How does a small protein hold on to a target surface that is greasy in one place and charged in the next? The target here is a peptidoglycan-binding protein from Streptomyces, and the site is made of a helix and nearby loops. Its centre offers a broad tryptophan and a small alanine, which favor close nonpolar contact. Around them lie a lysine, a glutamate and a glutamine, whose charge and polarity call for suitable partners. A binder has to satisfy both kinds of surface at once.

Structures and binding effects alike are computed estimates here, and only experiments could confirm them.

Target sequence: MPPSPASPTAPADEPTLRRHDSGPQVVDLQRRLAQLGLWTLPQRGRFDQHLDEAVQWFQAKYGVRGDPPGVYGPATRRRLESLTS

The starting design is a 92-residue minibinder.

Starting design: SIEEIFLEFFALLKSKVDLEVKGIGIKGDILEIEGISKRKRKVSLLFQPMEDGSFRLWIQIVLKDGSLLNKTVKSSSMEELVEVIEKVFENN

Predicted structure:
Amino acid sequence: MPPSPASPTAPADEPTLRRHDSGPQVVDLQRRLAQLGLWTLPQRGRFDQHLDEAVQWFQAKYGVRGDPPGVYGPATRRRLESLTS
Amino acid sequence: SIEEIFLEFFALLKSKVDLEVKGIGIKGDILEIEGISKRKRKVSLLFQPMEDGSFRLWIQIVLKDGSLLNKTVKSSSMEELVEVIEKVFENN
């Protein structure tokens, strides 16, 4: 019986992040914004008003369309990840 | 025209806010202004007219300790936006 091929290439969980969310994916967002000089506060993994406004700045400055203002959705994530590591 | 809207906003800004403009540009439908406030903070403003007749404004200031303050405002009144800029610069 042949083993089924493992397919670990399914996309990683890439949830949309927004005001009031928390967790390690919010920390990653804060870390990436910091790489661009757009986040200078602690990277505590809480999506507060400050992070909402930092995301809005990023979206406006880099011409991101397709996500609501302040919402870290697929379009915003794609653009931010293309500019950071 | 969007150019007339940008000129109106900039004129109002210069009439009411003590700002040493260091750069001005247009990217798509957004007017970008960089400068130095009266308190000597590096500041950036992004201004966008919206299709519904309102305006969006993003304010970024580099604070004395090197951290960033971001503020976002939406209003149908350019005067209200400039008043927010004035207050934010006064308080920081």

Which parts of the two chains meet? On the target, helix residues E53, A54, Q56, W57, A60 and K61 form the main surface, with G37, L38, W39, T40 and P69 in loops beside it. The binder lays strands across them. Its I30, S44, L46, W58 and Q60 surround W57 and A60, its E32 forms a salt bridge with K61, and its K27 side chain hydrogen-bonds to the backbone of K61. On strand 5, L68 meets L38 and T40, N70 meets E53, and T72 meets Q56. This starting design is the first incumbent.

## T72N

What happens when T72, on strand 5 of the binder, becomes asparagine?

Result: Predicted affinity falls sharply, and the incumbent stays. In the incumbent, T72 rests against Q56 of the target. In the new design, the model does not place N72 dependably, so that contact can no longer be relied on. Asparagine is more polar than threonine and may suit this spot less well, though an uncertain placement leaves the cause open.

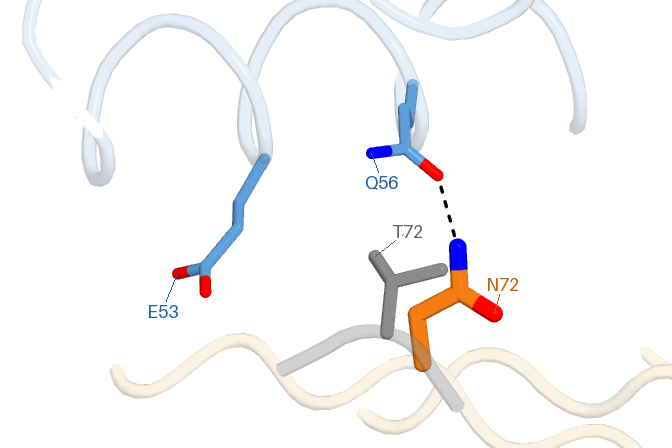
Close-up of T72N, with the old side chain in gray, the new one in orange and the target's E53 and Q56 in blue. The close-ups each come from a single predicted structure, whose polar contacts are dashed; the description keeps to bonds found in a majority of the models.

## W58Y

What does tyrosine do in place of W58, on strand 4 of the binder?

Result: The substitution is computed to be favorable, and W58Y becomes the incumbent. Both side chains lie against the same target residues, Q56, W57 and A60, so the list of contacts does not explain the gain. One possible reason is that tyrosine stays aromatic while being smaller than tryptophan and carrying a hydroxyl group.

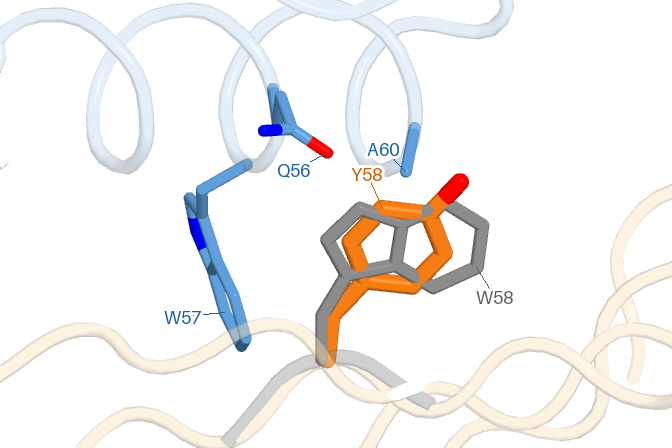
Close-up of W58Y beside the target's Q56, W57 and A60.

## I30Y

Can I30, on strand 2 of the binder, be exchanged for tyrosine?

Result: The new design is expected to be a much weaker binder, so I30 is kept. Y30 still touches A60 of the target, and its side chain even adds a hydrogen bond to the backbone of K61. Elsewhere, the binder's L46 loses its contact with K61. The larger side chain may disturb its surroundings by more than the new hydrogen bond repays.

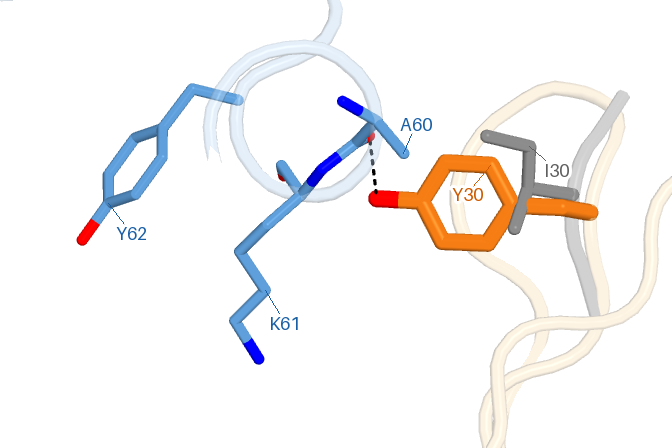
Close-up of I30Y beside the target's A60, K61 and Y62.

## Y58F

How much depends on the hydroxyl group of Y58? Phenylalanine has the same ring without it.

Result: A great deal, according to the prediction: affinity is computed to drop by a large margin, and Y58 remains. F58 keeps contact with Q56, W57 and A60 of the target, just as Y58 does. Since the two residues differ only in the hydroxyl, its polarity probably matters here, although no hydrogen bond from it is seen in the model.

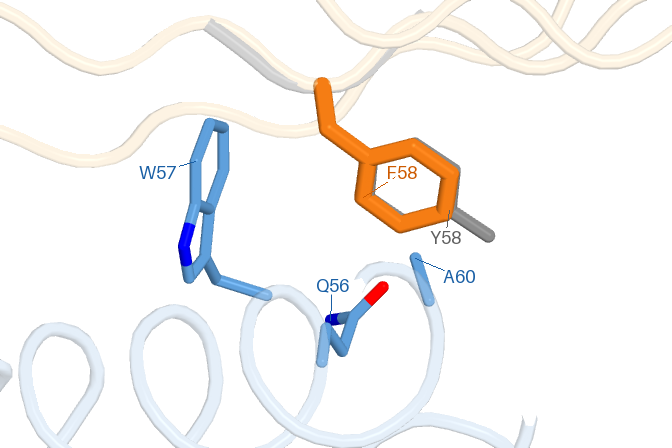
Close-up of Y58F beside the target's Q56, W57 and A60.

## N70Y

What changes when N70, on strand 5 of the binder, becomes tyrosine?

Result: Predicted affinity increases, and the incumbent now carries N70Y as well as W58Y. N70 meets only E53 of the target. Y70 keeps that contact, reaches A54 and W57 too, and its side chain forms a hydrogen bond to the backbone of L38. A larger aromatic residue with a polar group can plausibly serve both the greasy and the polar parts of this patch.

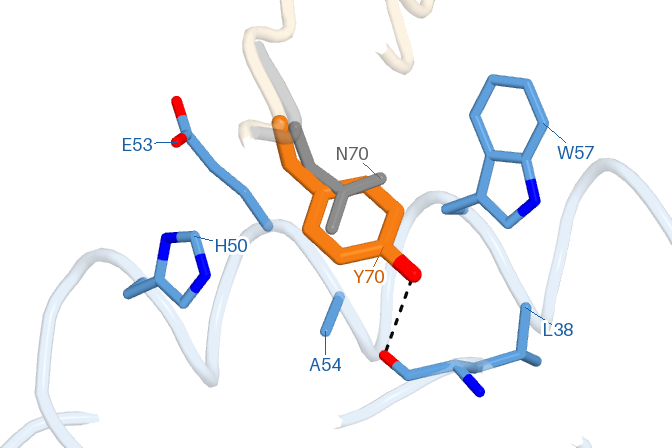
Close-up of N70Y beside the target's L38, H50, E53, A54 and W57.

## D29A/L68E

Two binder positions change together: D29, in a loop, becomes alanine, and L68, on strand 5, becomes glutamate. How does the pair fare?

Result: The pair is computed to be strongly unfavorable, and neither substitution is kept. D29 loses a salt bridge with R65 of the target. E68 still lies against L38 and T40, adds contact with W39, and its side chain hydrogen-bonds to T40, including its backbone. The backbone hydrogen bond that L68 makes to T40 is no longer seen. A charged side chain beside L38 and W39 is a likely burden, but this design cannot divide the loss between the two changes.

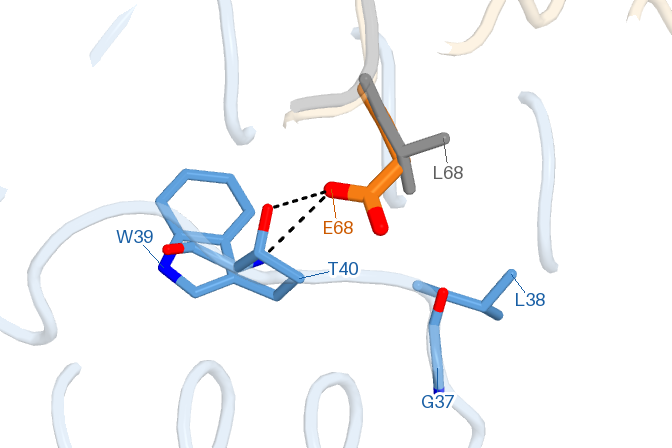
Close-up of L68E beside the target's G37, L38, W39 and T40.

## E34K

What if the charge at position 34, on strand 2 of the binder, is reversed from glutamate to lysine?

Result: Predicted affinity is about the same, and the incumbent keeps E34. E34 has only a slight contact with K61 of the target, while K34 brings a second positive charge near that lysine. Like charges repel, yet the prediction registers no clear cost, perhaps because the position is only loosely engaged.

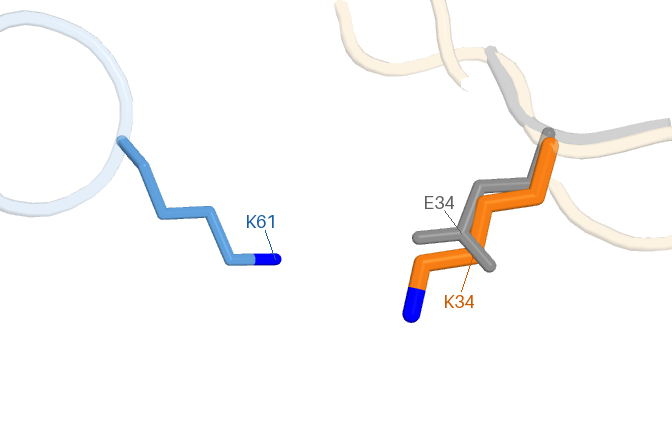
Close-up of E34K beside the target's K61.

## K71R

Does it matter which positively charged residue stands at position 71, on strand 5 of the binder? Here K71 becomes arginine.

Result: The substitution is computed to be neutral, so K71 stays. Either side chain makes no more than a marginal contact with E53 of the target. The positive charge is preserved, which fits the lack of change.

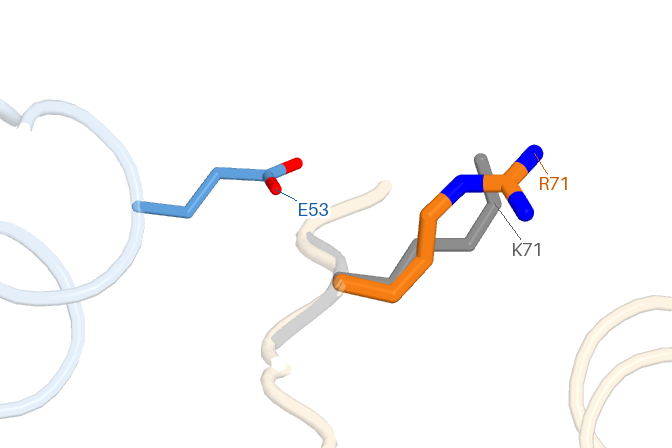
Close-up of K71R beside the target's E53.

## Y58K/Y70K

What becomes of the incumbent when both of its tyrosines, Y58 on strand 4 and Y70 on strand 5, turn into lysine?

Result: This design is expected to be a far weaker binder, and both tyrosines remain. Y58 covers Q56, W57 and A60 of the target; Y70 covers E53, A54 and W57 and hydrogen-bonds to the backbone of L38. Neither lysine is placed dependably by the model. Losing two aromatic rings next to W57 is a plausible cause, but the shares of the two positions cannot be told apart here.

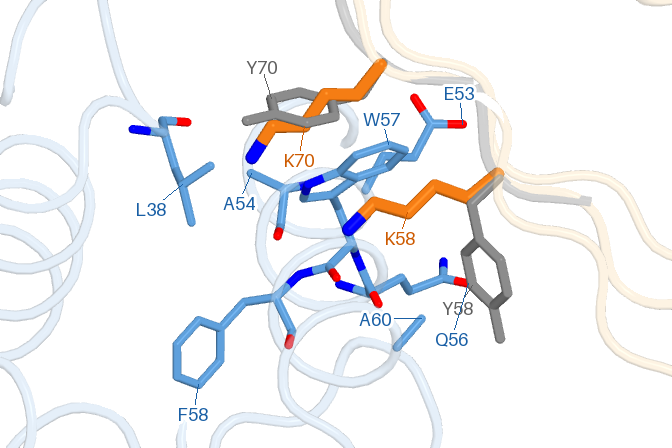
Close-up of Y58K/Y70K, laid onto the earlier design's pose, with the target's L38, E53, A54, Q56, W57, F58 and A60.

## K27I

Can K27, on strand 1 of the binder, give way to the nonpolar isoleucine?

Result: There is no clear change in predicted affinity, and K27 is retained. The K27 side chain hydrogen-bonds to the backbone of the target's K61. I27 gives up that bond and lies against K61 instead. One kind of contact seems to make up for the other.

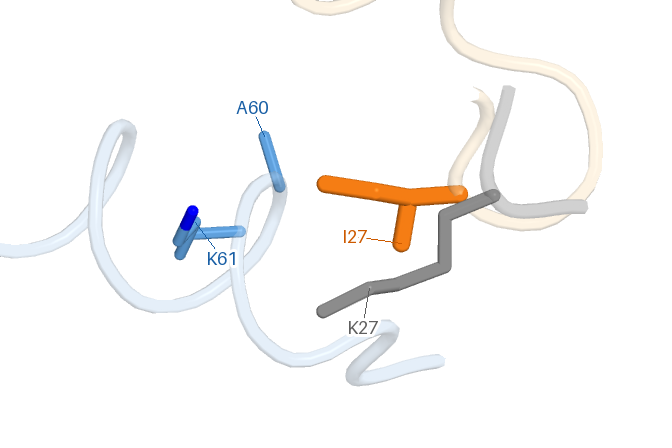
Close-up of K27I beside the target's A60 and K61.

## Y70K

What does lysine do at position 70 on its own, with Y58 left in place?

Result: Predicted affinity again falls steeply, and Y70 stays. On its own, then, this substitution is enough for a large predicted loss, while Y58K has not been tested alone. K70 keeps the listed contacts with E53, A54 and W57 of the target and the hydrogen bond to the backbone of L38. The contacts therefore do not account for the drop; the missing aromatic ring may.

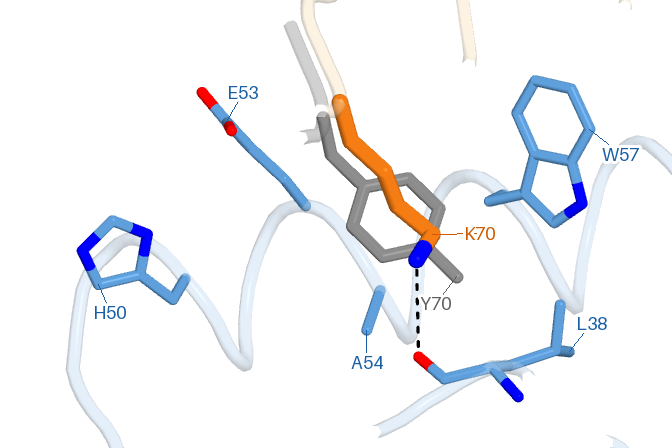
Close-up of Y70K beside the target's L38, H50, E53, A54 and W57.

## T72A/M78K

T72, on strand 5 of the binder, becomes alanine, while M78, in its second helix, becomes lysine. What is the joint effect?

Result: Predicted affinity rises, and both substitutions enter the incumbent. A72 retains the contact with Q56 of the target and the hydrogen bond from the binder's backbone to E53. Position 78 has no lasting contact with the target before or after. Alanine's small, nonpolar side chain may suit the spot by Q56, but the pair was tried only together, so the gain belongs to neither alone.

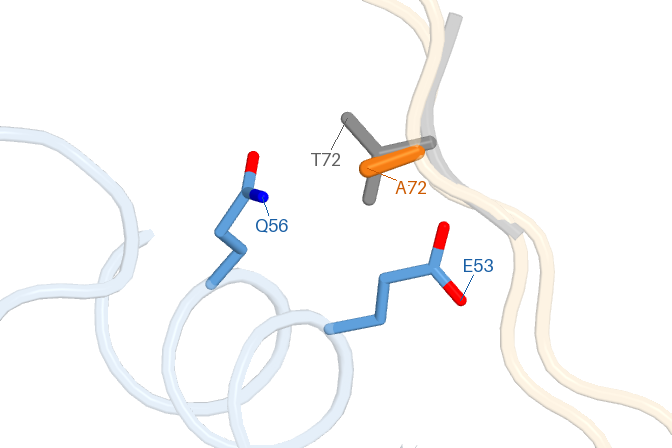
Close-up of T72A beside the target's E53 and Q56.

## K71R, asked again

The incumbent has changed since K71R was first tried. Does arginine at position 71 behave differently now?

Result: Its effect is once more computed to be negligible, and K71 stays. The contact with E53 of the target remains marginal. A salt bridge between the binder's D29 and the target's R65 appears in this model, yet it brings no clear predicted benefit. With the charge at position 71 unchanged, a similar result is unsurprising.

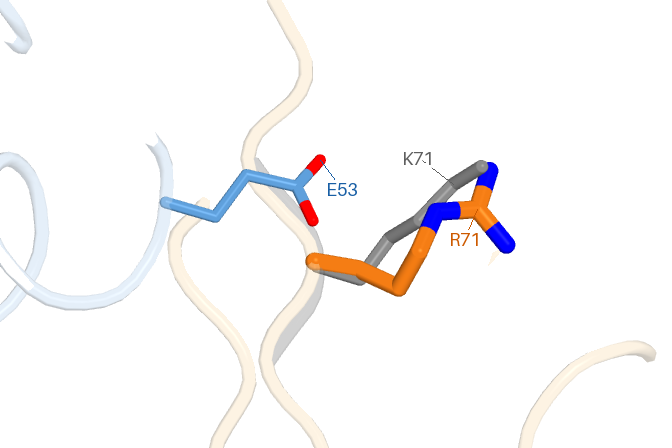
Close-up of K71R, in the newer incumbent, beside the target's E53.

## R56P/K71R

Now K71R is joined by a change on strand 4 of the binder, where R56 becomes proline. What does the pair do?

Result: Predicted affinity stays level, and neither substitution is adopted. R56 lies against P69 of the target, and P56 loses that contact. The binder's A72 also loses its contact with Q56, while the salt bridge from D29 to R65 is present. As K71R alone is neutral, the contact between R56 and P69 probably contributes little, though the other shifts blur that reading.

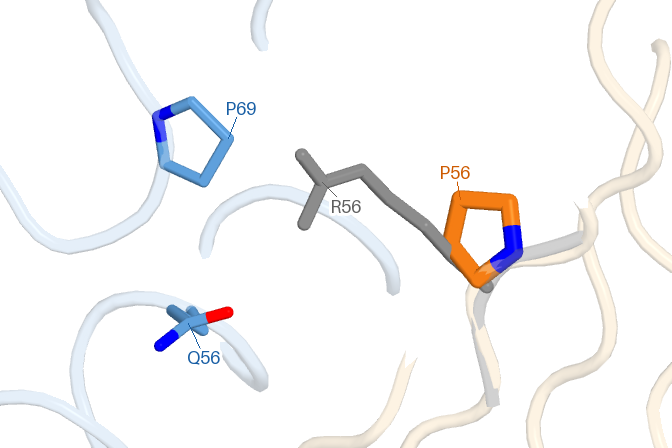
Close-up of R56P beside the target's Q56 and P69.

## L46W

What follows when L46, on strand 3 of the binder, becomes tryptophan?

Result: The substitution is computed to be highly unfavorable, and L46 is kept. L46 touches W57, A60 and K61 of the target, at the centre of the site. The model gives no dependable position for W46. Tryptophan is much larger than leucine and may simply not fit in the space available.

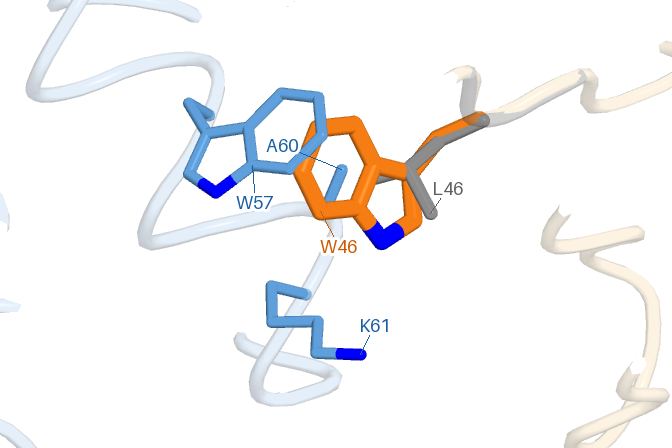
Close-up of L46W, laid onto the earlier design's pose, with the target's W57, A60 and K61.

## D29S

How does the incumbent respond when D29, in a loop of the binder, loses its charge and becomes serine?

Result: Hardly at all: the new design is predicted to bind about as well as the incumbent, which is left as it was. Neither D29 nor S29 holds a lasting contact with the target in this comparison. The salt bridge to R65 comes and goes between models, which suggests that it is a weak anchor.

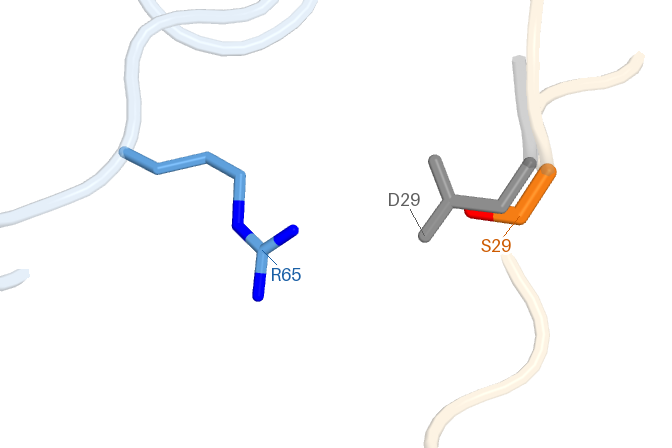
Close-up of D29S beside the target's R65.

## E34D

What if E34, on strand 2 of the binder, is shortened to aspartate, keeping its negative charge?

Result: No clear difference is predicted, and E34 remains. The slight contact between E34 and K61 of the target disappears with D34, whose side chain is shorter. So little contact was there to lose that a neutral outcome is reasonable.

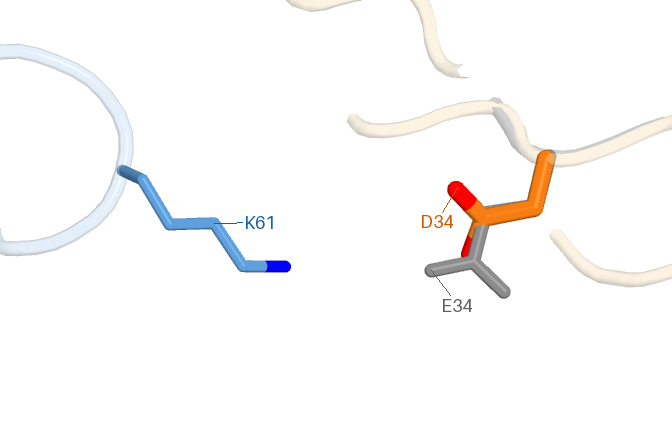
Close-up of E34D beside the target's K61.

## The final design

Which design stands at the end? It is the incumbent carrying W58Y, N70Y, T72A and M78K, and it is predicted to bind far more strongly than the starting design.

Final design: SIEEIFLEFFALLKSKVDLEVKGIGIKGDILEIEGISKRKRKVSLLFQPMEDGSFRLYIQIVLKDGSLLYKAVKSSSKEELVEVIEKVFENN

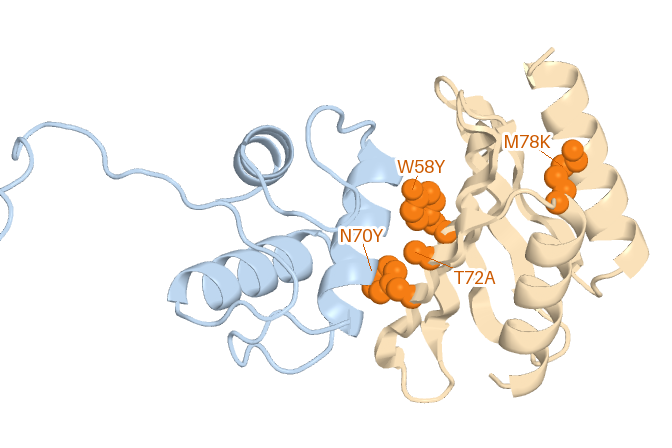
The whole final complex, with the target in pale blue, the binder in pale orange and the side chains that differ from the start as orange spheres.

## What this target wants from a binder

Which positions carry the interface? The predictions point first to 58 and 70, the two tyrosines around W57. Both favor an aromatic ring with a hydroxyl group. At 58, tryptophan is predicted to be weaker and phenylalanine much weaker; at 70, asparagine is weaker and lysine much weaker. Position 58 also fared badly as lysine, but only alongside the same change at 70.

What suits the middle of the site? Nonpolar side chains of moderate size, I30 and L46, are favored near A60. Replacing either with a large aromatic residue is predicted to cost a great deal, so more bulk is not automatically better.

And strand 5? Leucine at 68 suits the nonpolar patch by L38, and glutamate there is best avoided, with the reservation that it was tried only together with D29A. At 72, asparagine is predicted to be harmful. Alanine is acceptable and perhaps better than threonine, but its gain came along with M78K.

Where is there freedom? Positions 27, 29, 34 and 71 tolerated single substitutions with no clear predicted change, and 56 appears similarly tolerant. The salt bridge between E32 and K61 persists in the final model, but position 32 was never varied, so its importance remains untested.

The broader lesson is that contacts alone can mislead. Y58F and Y70K kept theirs and were still predicted to be much weaker, so the predictions favor judging the chemistry of a side chain as well as its reach.